# Nanobody substitutions against a Bacillota transcriptional regulator

The target is a transcriptional regulator from Bacillota, or possibly one domain of it. The binding site combines helices and their adjoining loops with a neighbouring patch of strand.

Target sequence: MTTTNQGFEIIQDIMKLRWIPEILMTISMGYSNYSDILNHIEGLSHTELNRKLALLTEKKAIIKESDHIRSGYILTDFGSDLEHIFKHFLDIAEKYEPLLAK

Starting nanobody: QVQLAETGGGLVQPGGARTLSCAASESISSFFALGWYRQAPGKPRELVAEIKNNGHEVYGDSLKGRFTISRDNAANTVNLQMNNLAPEDTALYYCNAVKETRDDNYEYWGQGTQVTVSS

Backbone model:
């Protein structure tokens, strides 16, 4: 059984990296190929995107699929769960912004 | 095989300006991203500027305003205007270009051009 600290660290080590939440959310929105992901995230360079897609693939949060026309990335069940966690963080931050801004 | 060739490097006085130019062996319109990176001795390569096919520009931290990336379709070059240069800007500057294919993306690098800022 994974201890609470160990389980938290596994997720935190992925989610704390710059651009990971943005990339997961972008793929979840349906932007699946490399150029669409890069263009949707305005401040993201291709070097960072390439590095982060490799990491997410290694961690099995995304997989690359090809159809007869284009290849693209999709979220795995794990990647989808990570994206949902991040969206919940954003919901909490937005909901409690008036209190937290004090 | 795409070839990228940087020009414009050299010795520059502090506060000076310089334009780097990168010529490509095929039309620069064929790349969905074009950019400049730099590497100082003992440091990792870092982004200086990138221009995407949709016209968006990305700059390295604290470089926006001093450095400007642009495309010159007539000359088939991607250019980096550098202003108010300081010793910390001393580095080997690399041109970079990215193509997307159906199956993957490919990036290409030039050999680099040295910019040295000294008093």
């Amino acid at each position: 059984m994974t201890t609470t600290n160990q389980g938290f660290e596994i997720i935190q080590d992925i989610m704390k990296l710059r651009w990971i939440p943005e990339i997961l959310m972008t793929i979840s929105m349906g932007y699946s190929n490399y150029s669409d992901i890069l263009n949707h995230i305005e401040g993201l360079s291709h070097t960072e995107l390439n590095r982060k897609l490799a990491l997410l693939t290694e961690k099995k949060a995304i997989i690359k699929e090809s159809d007869h026309i284009r290849s693209g990335y999709i979220l795995t069940d794990f990647g989808s769960d990570l994206e949902h966690i991040f969206k919940h963080f954003l919901d909490i931050a937005e909901k409690y912004e008036p209190l937290l801004a004090k | 095989q795409v070839q990228l060739a940087e020009t414009g490097g050299g010795l520059v006085q502090p506060g000076g300006a310089r334009t780097l130019s990168c010529a490509a062996s095929e039309s620069i319109s064929s790349f969905f991203a074009l950019g400049w990176y730099r590497q100082a001795p003992g440091k990792p390569r870092e982004l200086v500027a990138e221009i995407k096919n949709n016209g968006h520009e990305v700059y390295g931290d604290s470089l926006k305003g001093r450095f400007t990336i642009s495309r010159d379709n007539a000359a088939n070059t991607v250019n980096l205007q550098m202003n108010n240069l300081a010793p910390e800007d001393t580095a080997l500057y690399y041109c970079n270009a990215v193509k997307e294919t159906r199956d993957d993306n490919y990036e290409y690098w030039g050999q680099g051009t040295q910019v040295t800022v000294s008093s």

Numbering runs sequentially along each chain, without an antibody scheme. Every structure and binding effect here is computed, and none is measured. Substitutions are always in the nanobody, and each step modifies the running best and is compared with it.

## Step 1

Q: What do N96R and D104A do together in CDR3?

A: They are predicted to impair binding. Originally, Asn96 hydrogen-bonds to target His46 and Asp104 forms a salt bridge with target Lys64. The variant cannot be placed confidently, and neither substitution can be singled out.

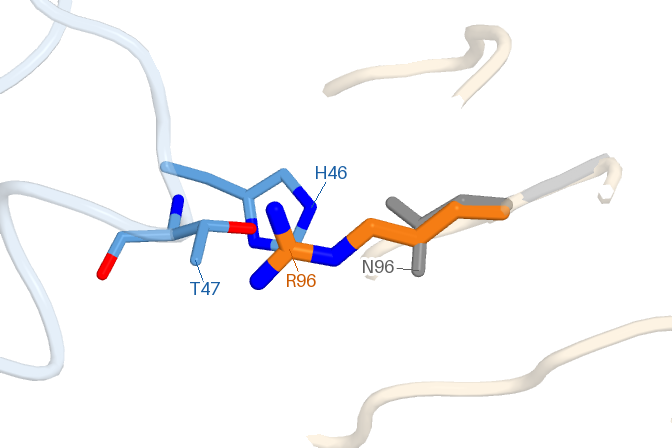
N96R is overlaid on the earlier pose near His46 and Thr47, with the old side chain gray, the new orange and target residues blue. These views use one predicted model apiece and draw its polar contacts as dashes; some don't hold up in repeat predictions, and the text doesn't count them.

## Step 2

Q: How does E50N in CDR2 fare?

A: It is predicted to be harmful. Glu50 lies against target Ser45 and His46 and hydrogen-bonds to the latter's backbone. Shorter, neutral asparagine may not sustain that bond, though no reliable pose emerges.

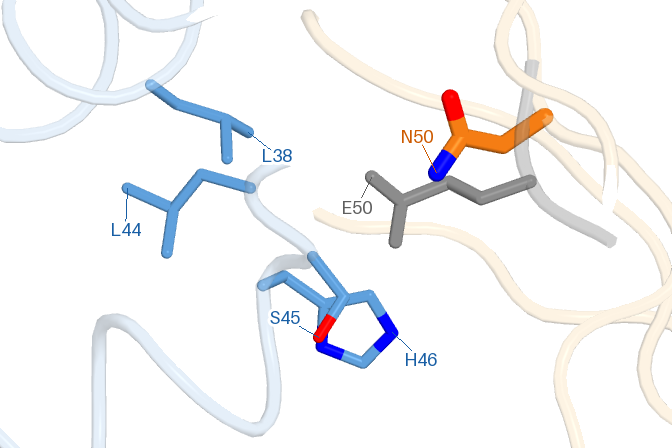
E50N is shown with target Leu44, Ser45 and His46.

## Step 3

Q: What follows from N54H in CDR2?

A: The variant is a poorer predicted binder. Asn54 rests against target Asn39, where a ring may fit less well than a small amide. The histidine's own contacts are uncertain.

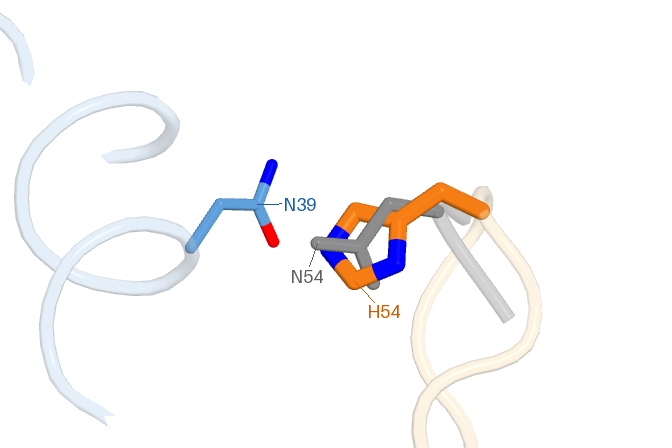
N54H appears beside target Asn39.

## Step 4

Q: What about K52W in CDR2 with E107V in CDR3?

A: The pair is predicted to destabilize the complex. Lys52 hydrogen-bonds to the target backbone at Leu38, Ile41, Glu42 and Leu44, while Glu107 bonds to target His46. Neither replacement offers equivalent chemistry, so either could explain why no dependable pose remains.

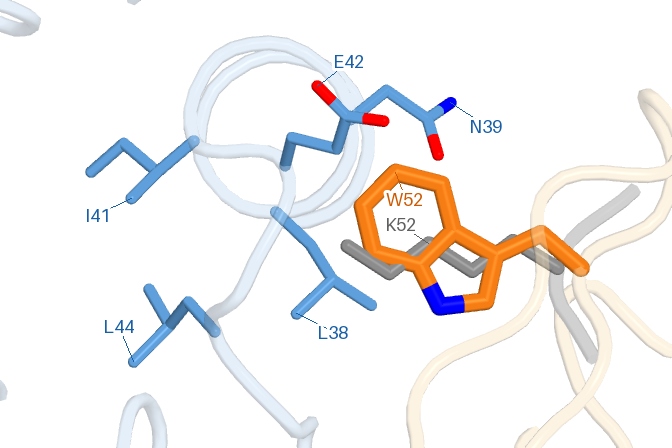
K52W is laid onto the earlier pose near target Leu38, Ile41, Glu42 and Leu44.

## Step 5

Q: What is the effect of N105G in CDR3?

A: The design is predicted to bind worse. Asn105 leans on target Tyr34, and glycine has no side chain to cover that ring. It may also loosen the loop, but the pose is too uncertain to tell.

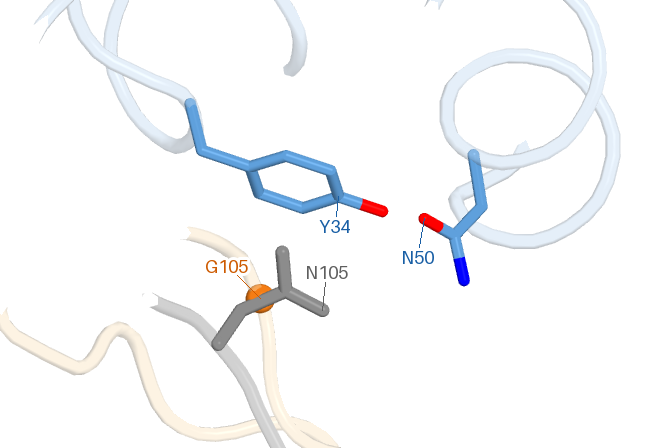
N105G is drawn with target Tyr34 and Asn50.

## Step 6

Q: How do N53S in CDR2 and E100V in CDR3 fare?

A: Together they are predicted to be harmful. Asn53 hydrogen-bonds to target Asn39, and Glu100 to the backbone of target Tyr34 and Ser35 and to the serine's side chain. Both sets of bonds are at risk, and the variant finds no convincing placement.

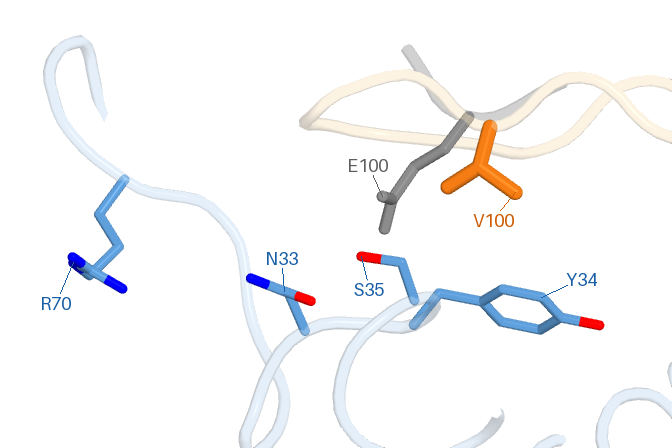
E100V is shown near target Asn33, Tyr34 and Ser35.

## Step 7

Q: What does N105D do?

A: It is predicted to impair binding, and the pose becomes unreliable. Aspartate is about the size of asparagine, which suggests that negative charge is unwelcome against the ring of target Tyr34.

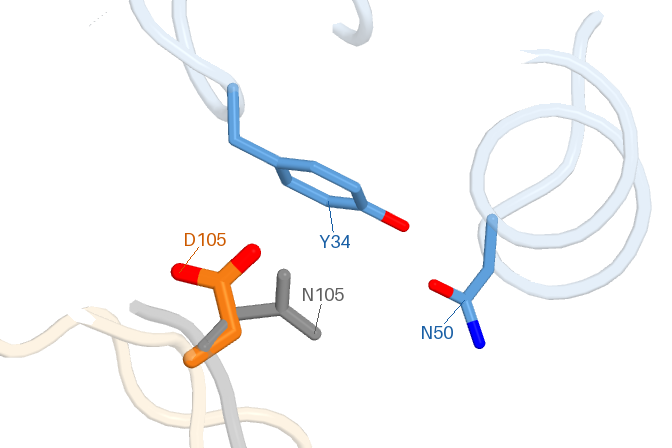
N105D appears with target Tyr34 and Asn50.

## Step 8

Q: What happens with E100V alone?

A: This too is a poorer predicted binder, with no trustworthy pose. Valine cannot accept the hydrogen bonds that Glu100 makes at target Tyr34 and Ser35, the likely cause. The starting design remains the running best.

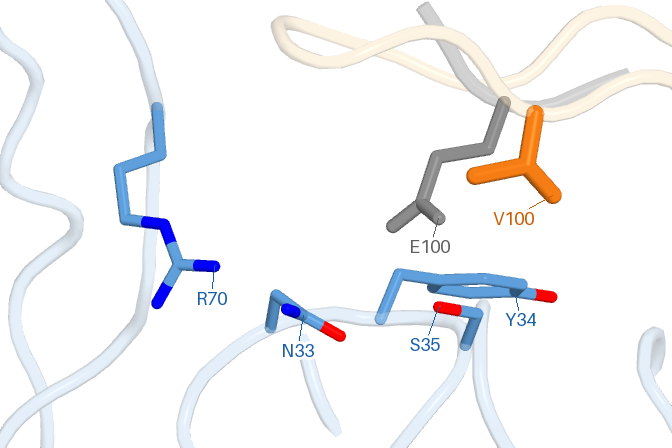
E100V is drawn beside target Tyr34 and Ser35.

## Step 9

Q: How does F32I in CDR1 fare?

A: It is predicted to improve binding greatly and joins the running best. Phe32 touches target Tyr34, Ser35 and Leu38; Ile32 keeps only the first two. Nanobody Arg102 also gains a hydrogen bond to the backbone of target Asp67. A smaller hydrophobic group may let the loops settle better, though the contacts hardly explain so large a gain.

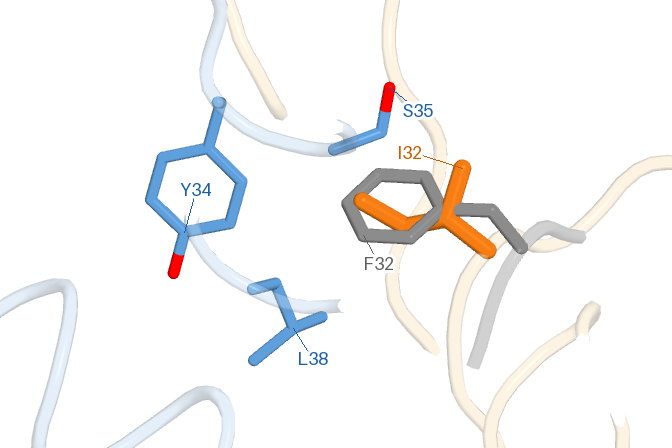
F32I is shown with target Tyr34, Ser35 and Leu38.

## Step 10

Q: What does N54H do with Ile32 in place?

A: It is again predicted to be harmful. Asn54 now both touches and hydrogen-bonds to target Asn39. His54 keeps the contact without the bond, suggesting that the amide has the more suitable geometry.

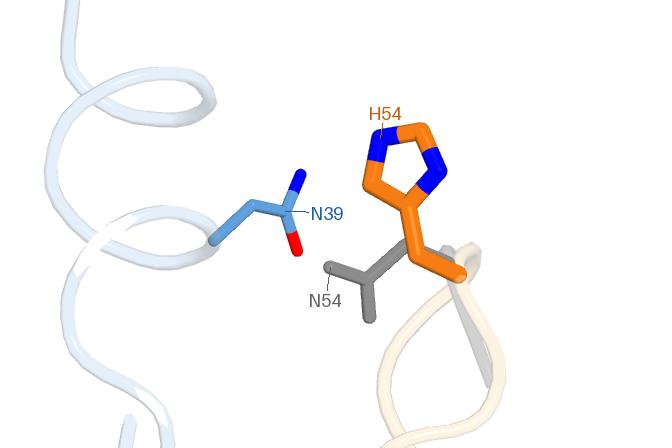
N54H is drawn next to target Asn39.

## Step 11

Q: What comes of A33V in CDR1?

A: It is predicted to stabilize the complex and is carried forward. Ala33 only grazes target Leu38 and His46, whereas Val33 sits against His46, probably filling spare room. Nanobody Val58 gains contact with target Ser45, and Asp103 a hydrogen bond to target Ser66. The gain comes despite Tyr37 losing its packing on target Thr47 and Asp104 its salt bridge.

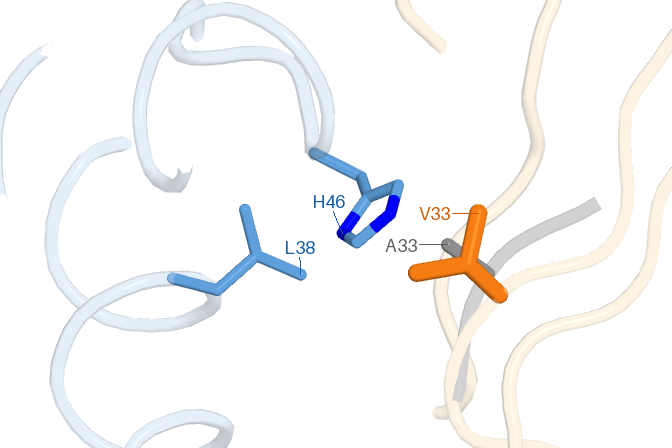
A33V appears with target Leu38 and His46.

## Step 12

Q: How does K52N fare?

A: The variant is predicted to bind worse. Asn52 still touches target Leu38 and bonds to target Asn39, but lysine's backbone hydrogen bonds vanish. A long side chain ending in an ammonium group seems better suited to reaching those carbonyl oxygens.

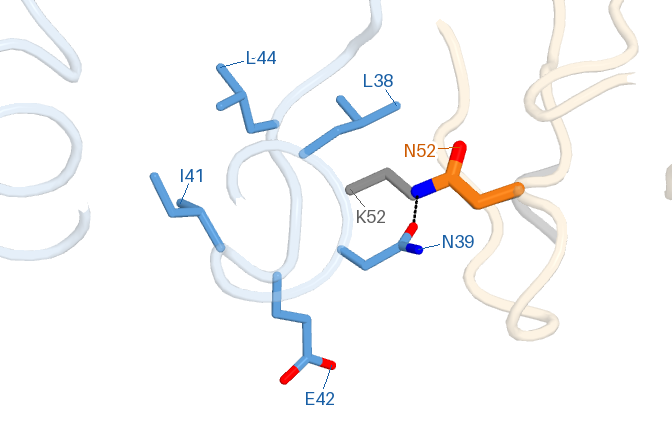
K52N is shown among target Leu38, Asn39, Ile41, Glu42 and Leu44.

## Step 13

Q: What do I32V and E100P do together?

A: They are predicted to impair binding severely. Val32 keeps target Ser35 but loses Tyr34, and Pro100 merely brushes Ser35, forfeiting glutamate's hydrogen bonds. Nanobody Asp103 loses its bond to target Ser66, and the return of Asp104's salt bridge does not compensate. Either substitution may contribute.

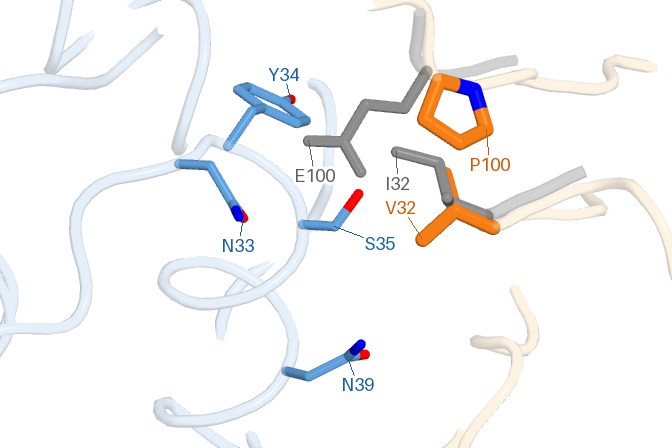
E100P and I32V are drawn with target Tyr34 and Ser35.

## Step 14

Q: What is the effect of K52F?

A: The result is a far poorer predicted binder that cannot be confidently positioned. Phenylalanine donates no side-chain hydrogen bonds, so it presumably leaves the target's backbone carbonyls unsatisfied while crowding them.

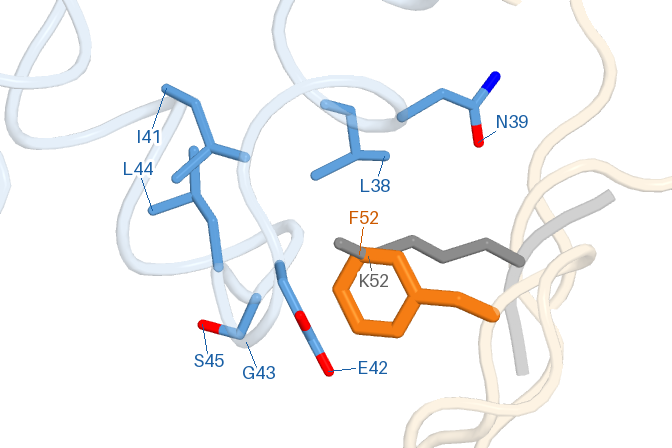
K52F appears near target Leu38, Ile41, Glu42 and Leu44.

## Step 15

Q: How do I32V and the CDR3 substitution R102K fare?

A: The pair is predicted to destabilize the complex. Val32 again loses target Tyr34. Position 102 trades arginine's contact with target Ile69 for main-chain hydrogen bonds to target Ser71, and nanobody Asp103 releases target Ser66. The two effects cannot be separated.

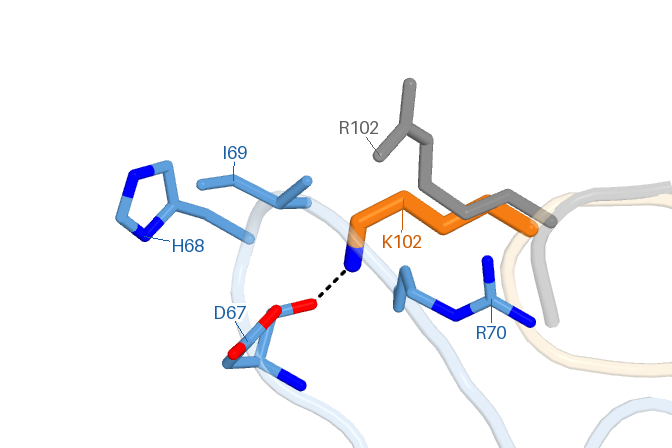
R102K is shown with target Asp67, His68, Ile69 and Arg70.

## Step 16

Q: What about V58M in CDR2 with D103Y in CDR3?

A: This design is predicted to bind much worse. Met58 adds target Leu44 to valine's contacts with Gly43 and Ser45, but Tyr103 only skims the target, losing aspartate's hydrogen bonds to Lys64 and Ser66. Nanobody Lys52 loses its bond to target Glu42 and Glu107 its packing on target His46, while Asp104's salt bridge returns. Added bulk at either position could be responsible.

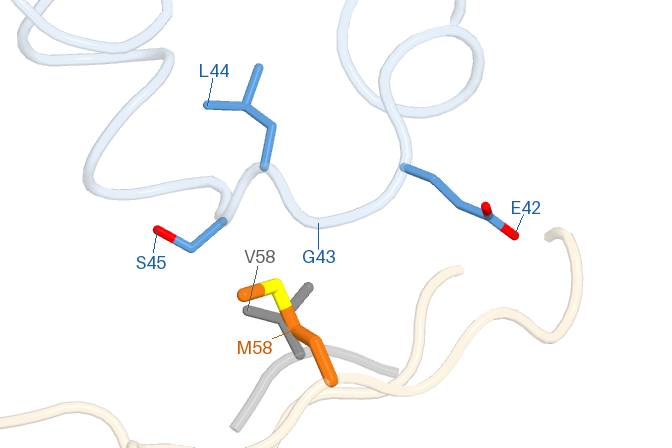
V58M is drawn with target Gly43, Leu44 and Ser45.

## Step 17

Q: What does V33D do?

A: It is predicted to be harmful. Asp33 touches target Leu38 instead of His46, and nanobody Lys52 loses its bond to the backbone of target Glu42. A charge beside leucine probably suits this spot less than valine's nonpolar surface.

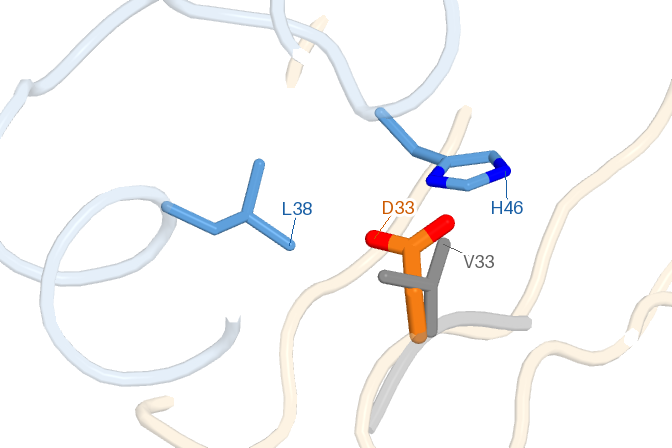
V33D appears between target Leu38 and His46.

## Step 18

Q: How do H56Q in CDR2 and N105L fare?

A: They are predicted to be helpful, and both enter the running best. Gln56 keeps histidine's contact with target Glu42 and adds a hydrogen bond to the backbone of target Asn39. Leu105 stays against target Tyr34, plausibly a better partner for the ring. Nanobody Asp103 gains a bond to target Ser71, while Lys52 loses its bond to Glu42. Neither substitution is tested alone, so the credit is shared.

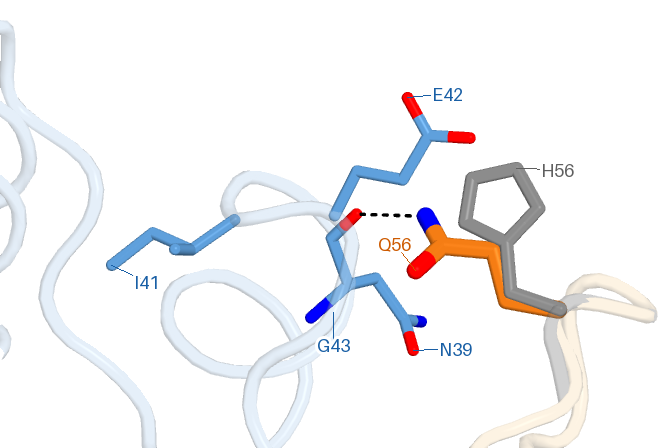
H56Q is shown with target Asn39, Ile41, Glu42 and Gly43.

## Step 19

Q: What follows from E50V?

A: It is predicted to impair binding sharply. Glu50 holds target Ser45 and His46, whereas Val50 makes no lasting contact. Nanobody Val58 also loses target Ser45, and Asp103 its bonds to target Ser66 and Ser71. Together with E50N, this suggests a need for glutamate's reach and charge.

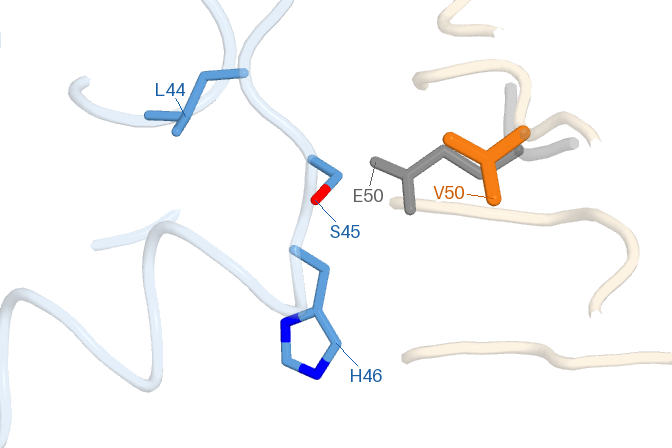
E50V is drawn near target Leu44, Ser45 and His46.

## The resulting design

The overall best comes from step 18 and carries F32I, A33V, H56Q and N105L. It is predicted to bind far better than the start, with a confidently modelled interface.

Final sequence: QVQLAETGGGLVQPGGARTLSCAASESISSFIVLGWYRQAPGKPRELVAEIKNNGQEVYGDSLKGRFTISRDNAANTVNLQMNNLAPEDTALYYCNAVKETRDDLYEYWGQGTQVTVSS

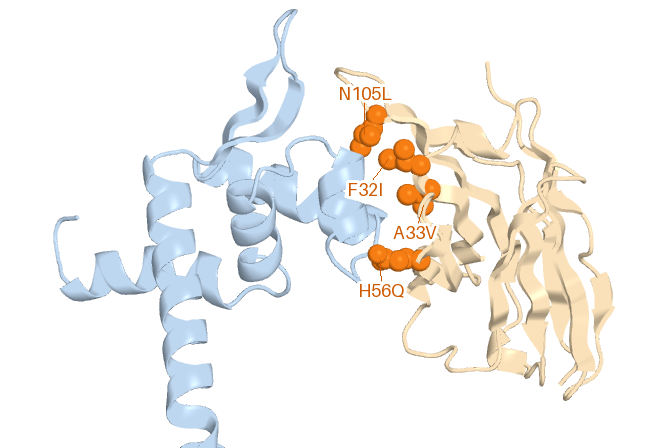
The final complex shows the target in pale blue, the nanobody in pale orange and the changed side chains as orange spheres.

## What this target wants

The predictions favor polar anchors that meet the target's backbone: nanobody Glu50 at target His46, Glu100 at target Tyr34 and Ser35, and Lys52 at target Leu38, Ile41 and Leu44. They also favor an amide at Asn54 facing target Asn39. Nanobody Asn53, Asp103 and Glu107 supply further hydrogen bonds, though their individual worth is untested.

Around these anchors, the predictions favor moderately sized aliphatic side chains: Ile32 against target Tyr34 and Ser35, and Val33 against target His46. Leu105 and Gln56 are favored as a pair.

They disfavor shortening the anchors or making them nonpolar, aromatic rings at nanobody positions 52 and 54, aspartate at 33 or 105, and glycine at 105. The salt bridge from Asp104 to target Lys64 appears dispensable, since the best predicted binder lacks it.